# Designing a minibinder against a Panacea domain protein

The target is a Panacea domain-containing protein from an unclassified Arthrobacter.

Target sequence: MANVHDVAAYIISRSGNMSTMKLQKLCYYSQGWHLAWEGKPLFGADIEAWRLGPVVRSLYSHHRRRVSVDVWPQGDGSKLNPVERSVIDDVLLTYGGMSGLQLSELTHQERPWLKARGKARPSDSSSEVIPVSDIKEHFVEIAAQENGNDELLNWL

Starting binder: SKEEKRLLVFLQITVYIYKLFGKNLTEEEIKEIKKHAKKVLEVLEKNKDKSEIYKKLIEKLKEKLKELEKKEAEFKAKR

The predicted pose of the binder on its target:
């Protein structure tokens, strides 16, 4: 299981400067897809359902006064194993073209964040932990969808 | 195979993202989407003989890339 600071360092090293919001969402999606493909968490740090989407609090405490980051001194991306890197690379390929705000909006439409928010309104402050089991369930369900080829052909 | 399924899942998500945010894309967003689409196309080309669906997807993705290149050129023409 990786250290979330090493995950953050790897993401920044591969993608360059990014908003702190984008970093947080890419870490969230990396956790979700690692759960779907490998059956276990990428990292052990909690993810909380904040107003603007999932947030890793332990990362937040190291960037809280910054809008963007270009390096993550608390972590070392070279400590990740090939499987962990492969999952993160696919996440970066898939989601990395979106802004932090677009990723935030995407997470607002997904069950793990919505369920952890419960009765909180979208504008309400909340820091409820998103259960790892809820994250896993969501991404496994997406991975199991069998009608995706039809949707691709229709779009294209 | 497991690798092919993972590829199709991520391509489906990429398509969903294009549909969700494809209207008002900035020039930078177009560049990033092109980069992603080219990587996906590269993988599909290596696997094209595995399914007729892959061949269809390759053709349509190439058409979409041409649309994106045209949009990118329109931004550069306005500078």
């Amino acid at each position: 299981m990786a250290n979330v600071h090493d995950v953050a360092a790897y993401i920044i090293s591969r993608s360059g400067n990014m908003s702190t919001m984008k970093l947080q969402k890419l870490c969230y999606y990396s956790q979700g897809w690692h759960l779907a493909w490998e059956g276990k968490p990428l990292f052990g740090a909690d993810i909380e359902a904040w107003r603007l989407g999932p947030v890793v609090r332990s990362l937040y405490s190291h960037h809280r006064r910054r809008v963007s980051v270009d390096v993550w001194p608390q972590g070392d991306g070279s400590k990740l194993n090939p499987v962990e890197r492969s999952v993160i690379d696919d996440v970066l390929l898939t989601y990395g073209g979106m802004s932090g705000l677009q990723l935030s909006e995407l997470t607002h439409q997904e069950r793990p964040w919505l369920k952890a928010r419960g009765k909180a309104r979208p504008s309400d402050s909340s820091s409820e932990v998103i259960p790892v089991s809820d994250i896993k369930e969501h991404f496994v369900e997406i991975a199991a969808q069998e009608n995706g080829n039809d949707e691709l052909l229709n779009w294209l | 195979s497991k690798e092919e399924k993972r590829l199709l899942v991520f391509l489906q998500i990429t398509v969903y993202i294009y549909k969700l945010f494809g209207k008002n894309l900035t020039e930078e967003e177009i560049k990033e989407i092109k980069k992603h689409a080219k990587k996906v196309l590269e993988v599909l080309e290596k696997n094209k003989d595995k399914s007729e669906i892959y061949k269809k997807l390759i053709e349509k993705l190439k058409e979409k890339l041409k649309e994106l290149e045209k949009k990118e050129a329109e931004f550069k023409a306005k500078r």

Every structure and outcome here comes from comparing computed predictions, not from measurement.

## Arg6Leu/Phe10Leu/Ile17Phe/Lys19Glu

Problem: On the binder's first helix, Arg6 forms a salt bridge with target Asp90, while Phe10, Ile17 and Lys19 touch target Trp33, Tyr95 and Trp155, respectively. Do these changes reduce the predicted hold?

Solution: Yes, sharply, and no reliable binding arrangement emerges. Losing the salt bridge may contribute. The starting binder remains the parent sequence.

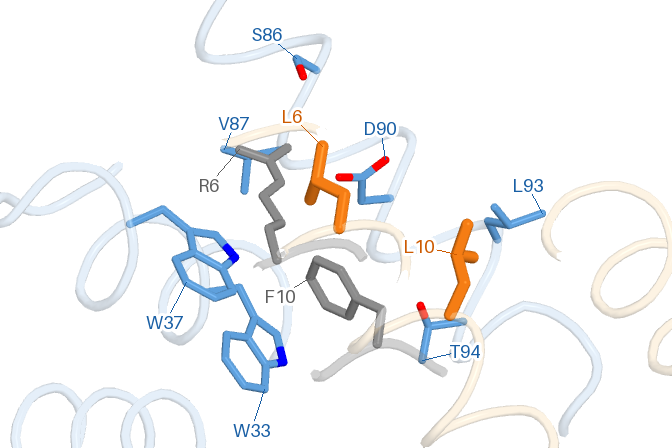
Arg6Leu/Phe10Leu is overlaid on the parent's pose near target Trp33, Trp37 and Asp90, with old side chains gray, new ones orange and target residues blue. Each close-up shows one of several predicted models, with close polar atoms joined by dashes; the text follows the consensus of the predictions, so the two can differ.

## Arg6Tyr/Ile17Asp/Lys60Glu

Problem: Binder Arg6 also hydrogen-bonds to target Ser86, Ile17 meets target Tyr95 and Met98, and third-helix Lys60 touches target Leu156. After these changes, how well should the candidate bind?

Solution: Probably far less well, and its placement is uncertain. Aspartate plausibly suits those hydrophobic neighbours poorly, since burying a charge is costly.

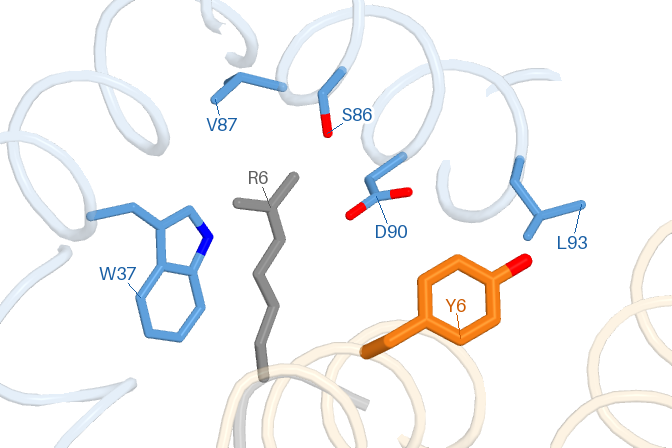
Arg6Tyr is overlaid on the parent's pose beside target Trp37, Ser86 and Asp90.

## Arg6Ser/Gln12Leu/Ile13Leu/Ile53Gly

Problem: Along with Arg6, this candidate replaces Gln12, hydrogen-bonded to target Glu151, Ile13, against target Trp33, and third-helix Ile53, against target Asn149. Would you expect a stronger or weaker binder?

Solution: Much weaker, by prediction, with no dependable pose. Lost polar bonds could matter, as could glycine loosening a helix.

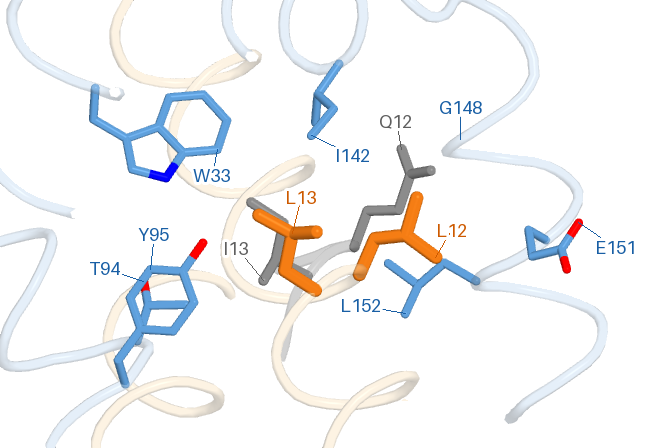
Ile13Leu/Gln12Leu appears with target Trp33, Tyr95 and Glu151.

## Val9Phe/Ile13Leu/Ile33Leu

Problem: First-helix Val9 touches target Trp33, Trp37 and Ala143, and Ile13 touches target Trp33, Thr94 and Tyr95. The binder's own Ile33, on its second helix, has no steady partner. Do these changes reduce the predicted hold?

Solution: No, it becomes much firmer, and this candidate becomes the parent sequence. Phe9 keeps valine's partners and adds target Ile142 and Leu152, while Leu13 gives up target Tyr95. The binder shifts, its Glu29 gaining a hydrogen bond to target Ser99. The larger ring probably fills hydrophobic space better, though its contribution is not isolated.

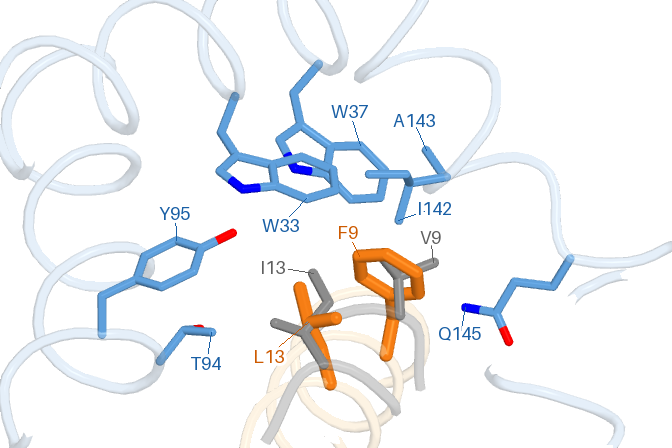
Val9Phe/Ile13Leu appears with target Trp33, Trp37, Ile142 and Ala143.

## Arg6Leu/Phe9Gly/Glu29Trp/Glu32Gln

Problem: Binder Arg6 and Phe9 both lean on target Trp37. On the second helix, Glu29 bonds to target Ser99 and Glu32 grazes target Gly97. How well should this candidate bind?

Solution: Probably far less well. In a shifted pose, Gly9 has no steady contact, Leu6 meets target Leu93, and Trp29 bonds to target Glu105. Losing both the ring and the salt bridge is a likely cause.

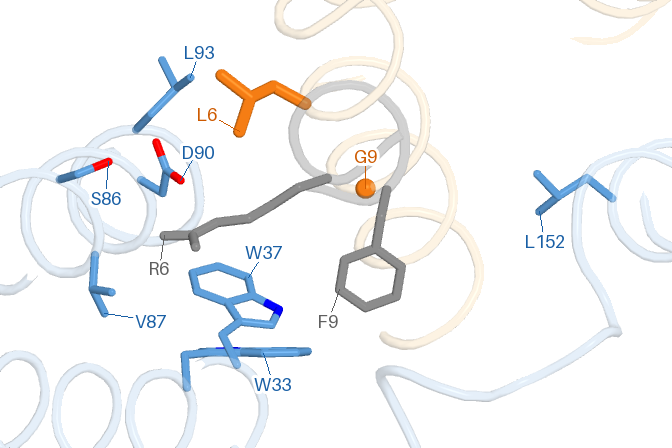
Phe9Gly/Arg6Leu appears with target Trp33, Trp37 and Asp90.

## Tyr16Glu/Ile17Val/His36Asn

Problem: Binder Tyr16 touches target Leu152 and Trp155, Ile17 touches target Met98, and second-helix His36 hydrogen-bonds to the target backbone at Leu92 and Leu93. Would you call the result stronger or weaker?

Solution: Much weaker in the prediction. Without a trustworthy pose, contacts cannot say which change is responsible.

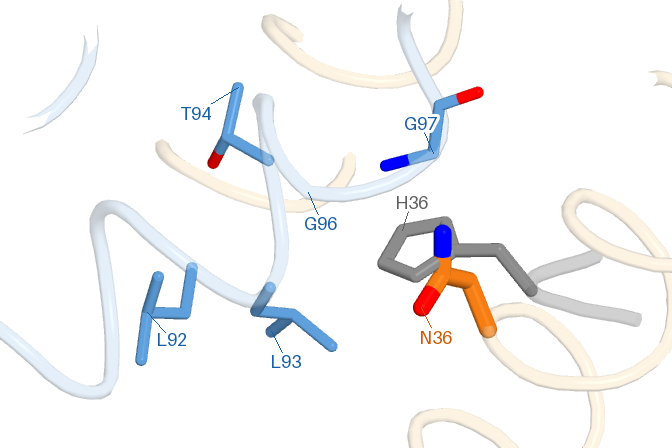
His36Asn appears with target Leu92, Leu93 and Gly97.

## Gln12Phe/Lys19Leu/His36Lys

Problem: Binder Gln12 now lacks a steady partner, Lys19 rests on target Trp155, and His36 bonds to the target backbone. Does replacing them loosen the modelled hold?

Solution: Yes, greatly, leaving the placement unresolved. A long, charged lysine may fit that backbone less well than histidine.

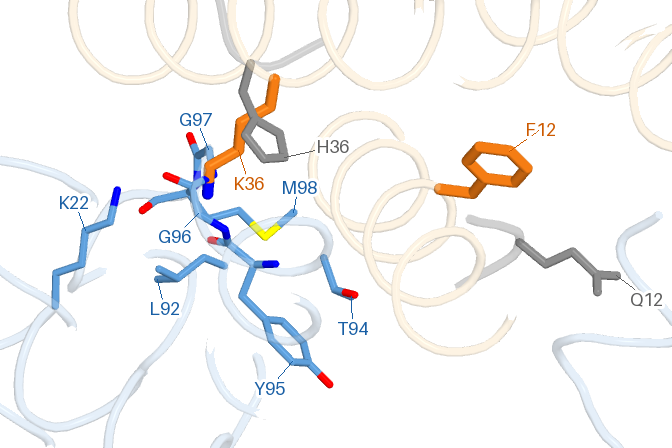
His36Lys/Gln12Phe is overlaid on the parent's pose, with target Leu92, Gly96 and Gly97.

## Phe10His/Tyr18His/His36Tyr

Problem: Binder Phe10 touches target Trp33, Trp37 and Asp90, Tyr18 touches target Met98, and His36 lies along target Leu93. How well should the changed binder bind?

Solution: Probably far less well. His10 hydrogen-bonds to target Trp37 and Thr94, and Tyr36 still bonds to the target backbone, but His18 loses contact. The new bonds apparently fail to repay the lost hydrophobic packing.

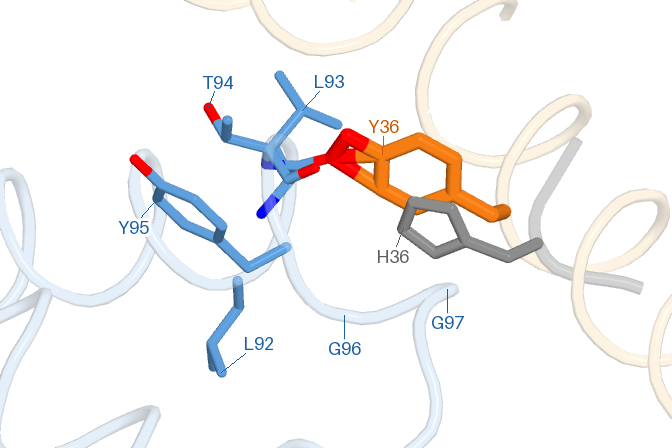
His36Tyr appears with target Leu93, Thr94 and Gly97.

## Phe10Tyr/Phe21Met/Leu33Phe/Lys60Arg

Problem: Binder Phe10 sits against target Trp37, loop residue Phe21 covers target Met98 and Gln102, Leu33 skims that same pair, and Lys60 meets target Trp155 and Leu156. Is the result stronger or weaker?

Solution: Much weaker, as computed. Tyr10 bonds to target Trp37 and Phe33 reaches target Trp155, but the binder shifts and Arg6 loses its salt bridge. The added bulk may force a poorer seating.

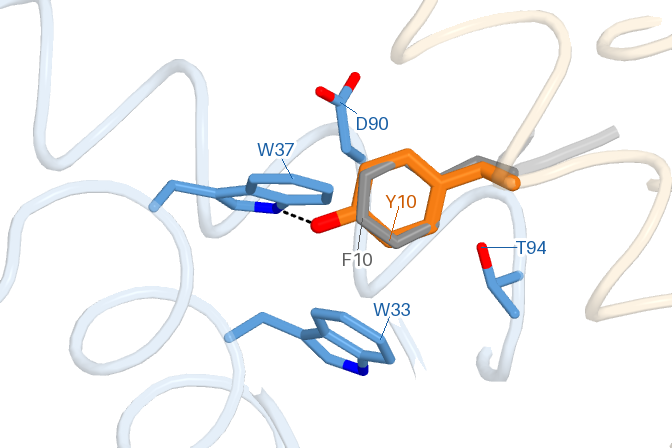
Phe10Tyr appears with target Trp33, Trp37, Asp90 and Thr94.

## Leu13Val/Phe21Leu/Glu29Asp/Leu33Tyr

Problem: Binder Leu13 touches target Trp33 and Thr94, while Phe21, Glu29 and Leu33 gather near target Gln102. Do these changes reduce the predicted hold?

Solution: Yes, severely, and no convincing pose remains. Three side chains shrink and may fall short of their partners.

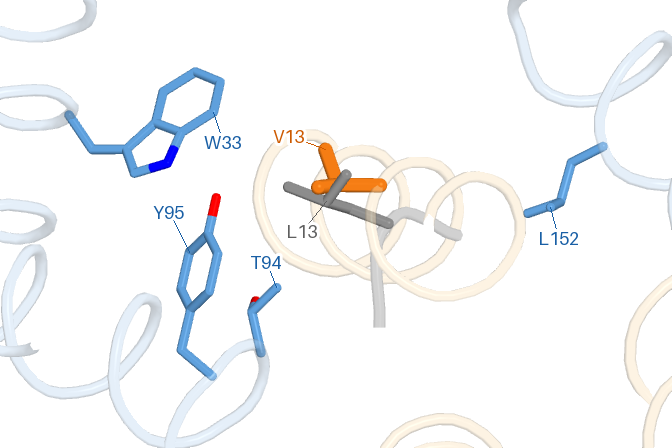
Leu13Val appears with target Trp33, Thr94 and Tyr95.

## Phe9Val/Phe21Ile/Glu29Asp

Problem: Binder Phe9 reaches target Ile142, Ala143 and Leu152, Phe21 covers target Met98, and Glu29 bonds to target Ser99. How well should smaller replacements bind?

Solution: Probably far less well. Ile21 keeps the loop's contacts, but Val9 retains only target Trp33 and Trp37, and Asp29 has no steady partner. Reach seems to matter at binder position 9, 29 or both.

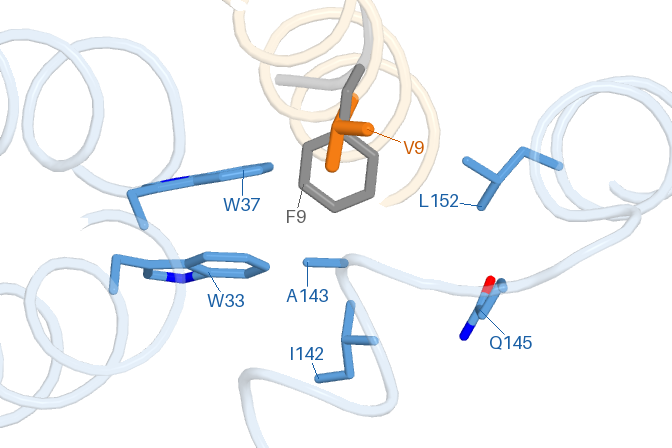
Phe9Val appears with target Trp33, Trp37 and Ile142.

## Phe9Ile/Val15Met/Glu32Ser

Problem: Binder Phe9 nestles against target Trp33 and Trp37, Val15 touches target Trp155, and Glu32 brushes target Gly97. Would you expect stronger or weaker binding?

Solution: Much weaker binding is predicted. The binder shifts, Ile9 keeps only target Ala143, and Met15 meets target Leu156. Isoleucine branches close to the backbone and may be the wrong shape here.

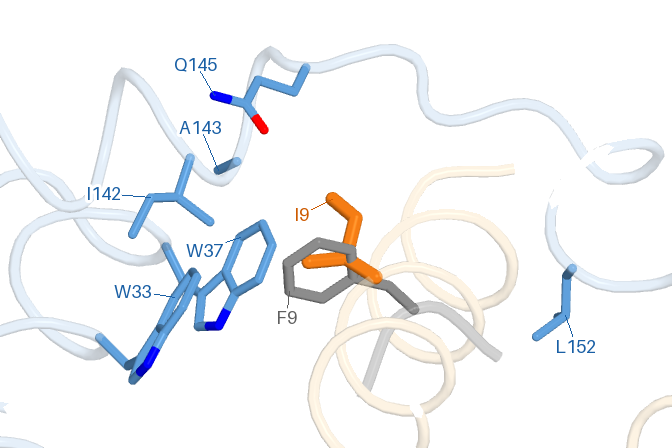
Phe9Ile appears with target Trp33, Trp37 and Ala143.

## Phe9Leu/Gln12Asn/Ile17Leu

Problem: Binder Phe9 spans target Trp33, Trp37 and Ala143, Gln12 is unengaged, and Ile17 touches target Tyr95 and Met98. Do these changes reduce the modelled hold?

Solution: No, it is about the same, and the parent sequence stays. Leu9 keeps those three partners, Asn12 bonds to the backbone of target Gly148, and Leu17 adds target Thr94 and Leu106. Leucine may stand in adequately for the ring, or the other changes may compensate.

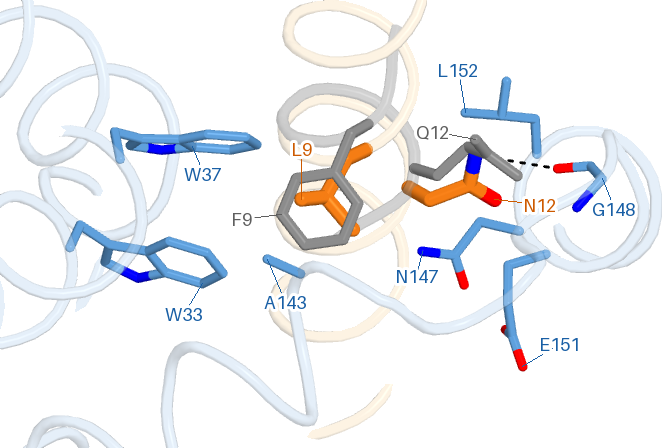
Phe9Leu/Gln12Asn appears with target Trp33, Trp37 and Gly148.

## Gln12His/Val15Pro/Phe21Ile/Glu32Ile

Problem: Binder Val15 touches target Trp155 and Phe21 touches target Met98, while Gln12 and Glu32 make little or no contact. How well should this candidate bind?

Solution: Probably far less well, with no credible placement. Proline lacks a backbone hydrogen-bond donor and may disrupt the first helix.

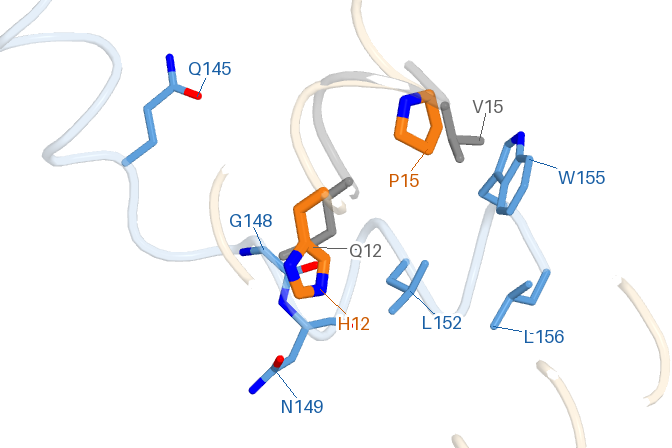
Gln12His/Val15Pro appears with target Leu152, Trp155 and Leu156.

## Arg6Met/Leu13Phe/His36Glu

Problem: Binder Arg6 pairs with target Asp90, Leu13 meets target Trp33, and His36 bonds to the target backbone. Would replacing them make a stronger or weaker binder?

Solution: Far weaker, by prediction, and the pose is uncertain. Methionine cannot form the salt bridge, phenylalanine may crowd its site, and glutamate would pair poorly with backbone carbonyls.

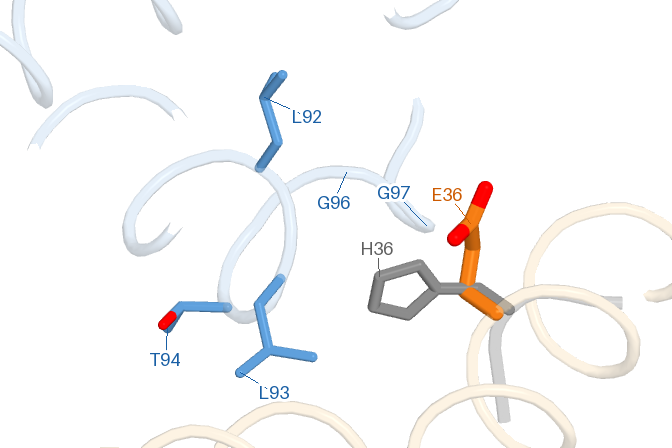
His36Glu is overlaid on the parent's pose beside target Leu92 and Leu93.

## Arg6Met/Phe10Tyr/Val15Ile/Phe21Ile

Problem: Binder Arg6 and Phe10 share target Trp37 and Asp90, Val15 meets target Trp155, and Phe21 meets target Met98. Does the predicted hold suffer?

Solution: Yes, heavily, with no reliable structure to explain why. Three of these changes also occur in earlier losing candidates, but never alone.

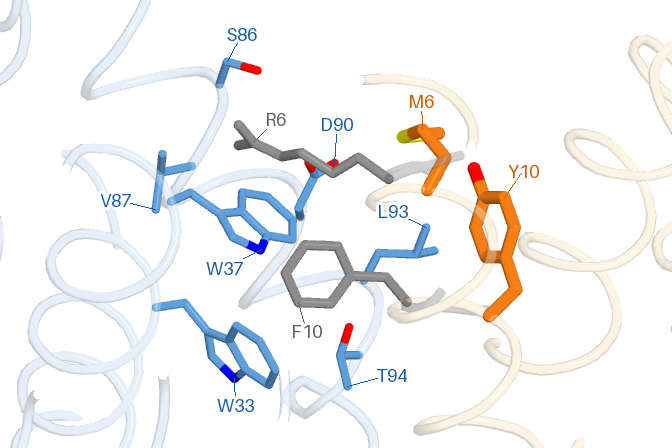
Arg6Met/Phe10Tyr appears with target Trp33, Trp37 and Asp90.

## Leu11Val/Tyr16Glu/Ile17Leu/His36Gln

Problem: Binder Leu11 and His36 touch target Leu93, Tyr16 touches target Leu152 and Trp155, and Ile17 touches target Tyr95 and Met98. How well should this candidate bind?

Solution: Probably about as well, so the parent sequence stays. Gln36 preserves the bonds to the target backbone, suggesting that an amide can replace histidine. Leu17 reaches target Leu106, and Glu16 meets target Leu156. Tyr16Glu, earlier part of a large loss, is therefore tolerable in this company.

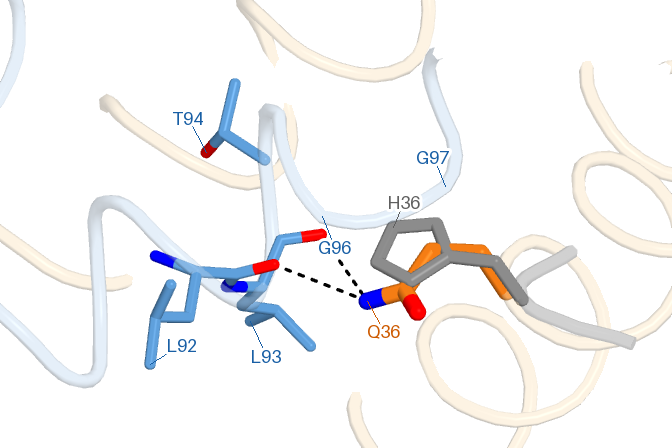
His36Gln appears with target Leu92, Leu93 and Gly97.

## Tyr16Ile/Lys19Ala/His36Asn/Lys60Ile

Problem: Binder Tyr16, Lys19 and Lys60 all touch target Trp155, and His36 bonds to the target backbone. Would you call the result stronger or weaker?

Solution: Stronger, as predicted by the modelling, and it becomes the parent sequence. Ile16 contacts target Leu152, Ala19 and Ile60 contact target Leu156, and Asn36 keeps the bond to target Leu93. Binder Lys2 gains a salt bridge with target Glu38. Aliphatic side chains plausibly suit the leucines near the target's end. His36Asn also occurs in an earlier large loss, so it guarantees nothing.

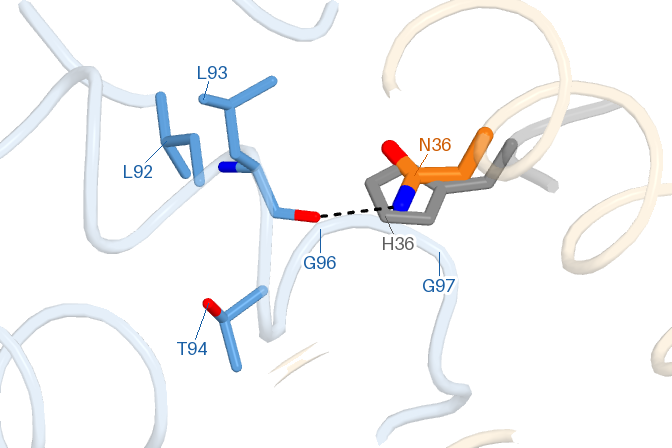
His36Asn appears with target Leu93, Gly96 and Gly97.

## Phe10Ser/Leu25Phe/Glu32Lys/Leu33Ser

Problem: Binder Phe10 now touches target Trp33, Asp90 and Val91, and Leu33 touches target Met98. Loop residue Leu25 and helical Glu32 only graze the target. Do these changes reduce the predicted hold?

Solution: Yes, greatly. Ser10 retains only target Asp90, Ser33 trades its packing for a bond to the backbone of target Gly97, and Phe25 meets target Gln102. The small, polar serines probably leave hydrophobic surface uncovered.

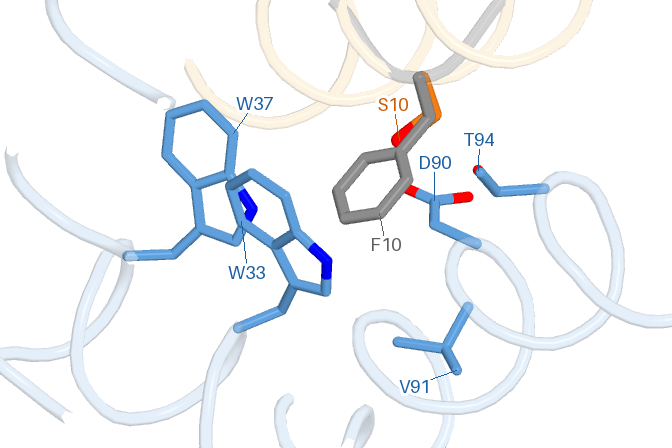
Phe10Ser appears with target Trp33, Asp90 and Val91.

## What this target wants

The best design carries Val9Phe/Ile13Leu/Tyr16Ile/Lys19Ala/Ile33Leu/His36Asn/Lys60Ile. It has a confidently modelled interface and is predicted to bind far better than the start.

Final sequence: SKEEKRLLFFLQLTVIIYALFGKNLTEEEIKELKKNAKKVLEVLEKNKDKSEIYKKLIEILKEKLKELEKKEAEFKAKR

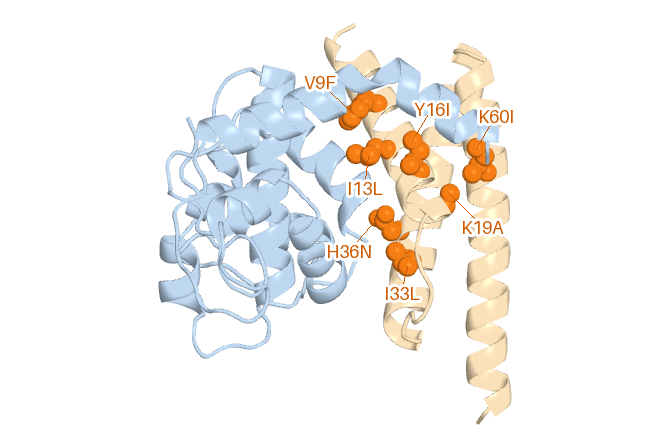
The final complex shows the target in pale blue and the binder in pale orange, with changed side chains as orange spheres.

Because every candidate combines changes, preferences at single positions are inferences. The predictions favor a hydrophobic first helix, with binder Phe9, Phe10 and Leu13 clustered around target Trp33, and Phe9 extending to target Trp37, Ile142 and Ala143. Leucine appears tolerable at binder positions 9 and 17. Binder Ile17, Phe21 and Leu33 cover target Met98, while aliphatic residues at 16, 19 and 60 suit target Leu152 and Leu156.

Around that core, the predictions favor binder Arg6 against target Asp90, Lys2 against target Glu38, and a glutamate at 29 long enough to reach target Ser99. Binder position 36 does best with a modestly sized hydrogen-bond donor, whether asparagine, glutamine or histidine, facing the backbone of target Leu93.

They disfavor glycine, valine or isoleucine at binder position 9, aspartate at 17, lysine, glutamate or tyrosine at 36, and proline within the first helix. Every candidate replacing binder Arg6, Phe10, Phe21 or Glu29 is predicted to bind far less well, so these are the residues to keep.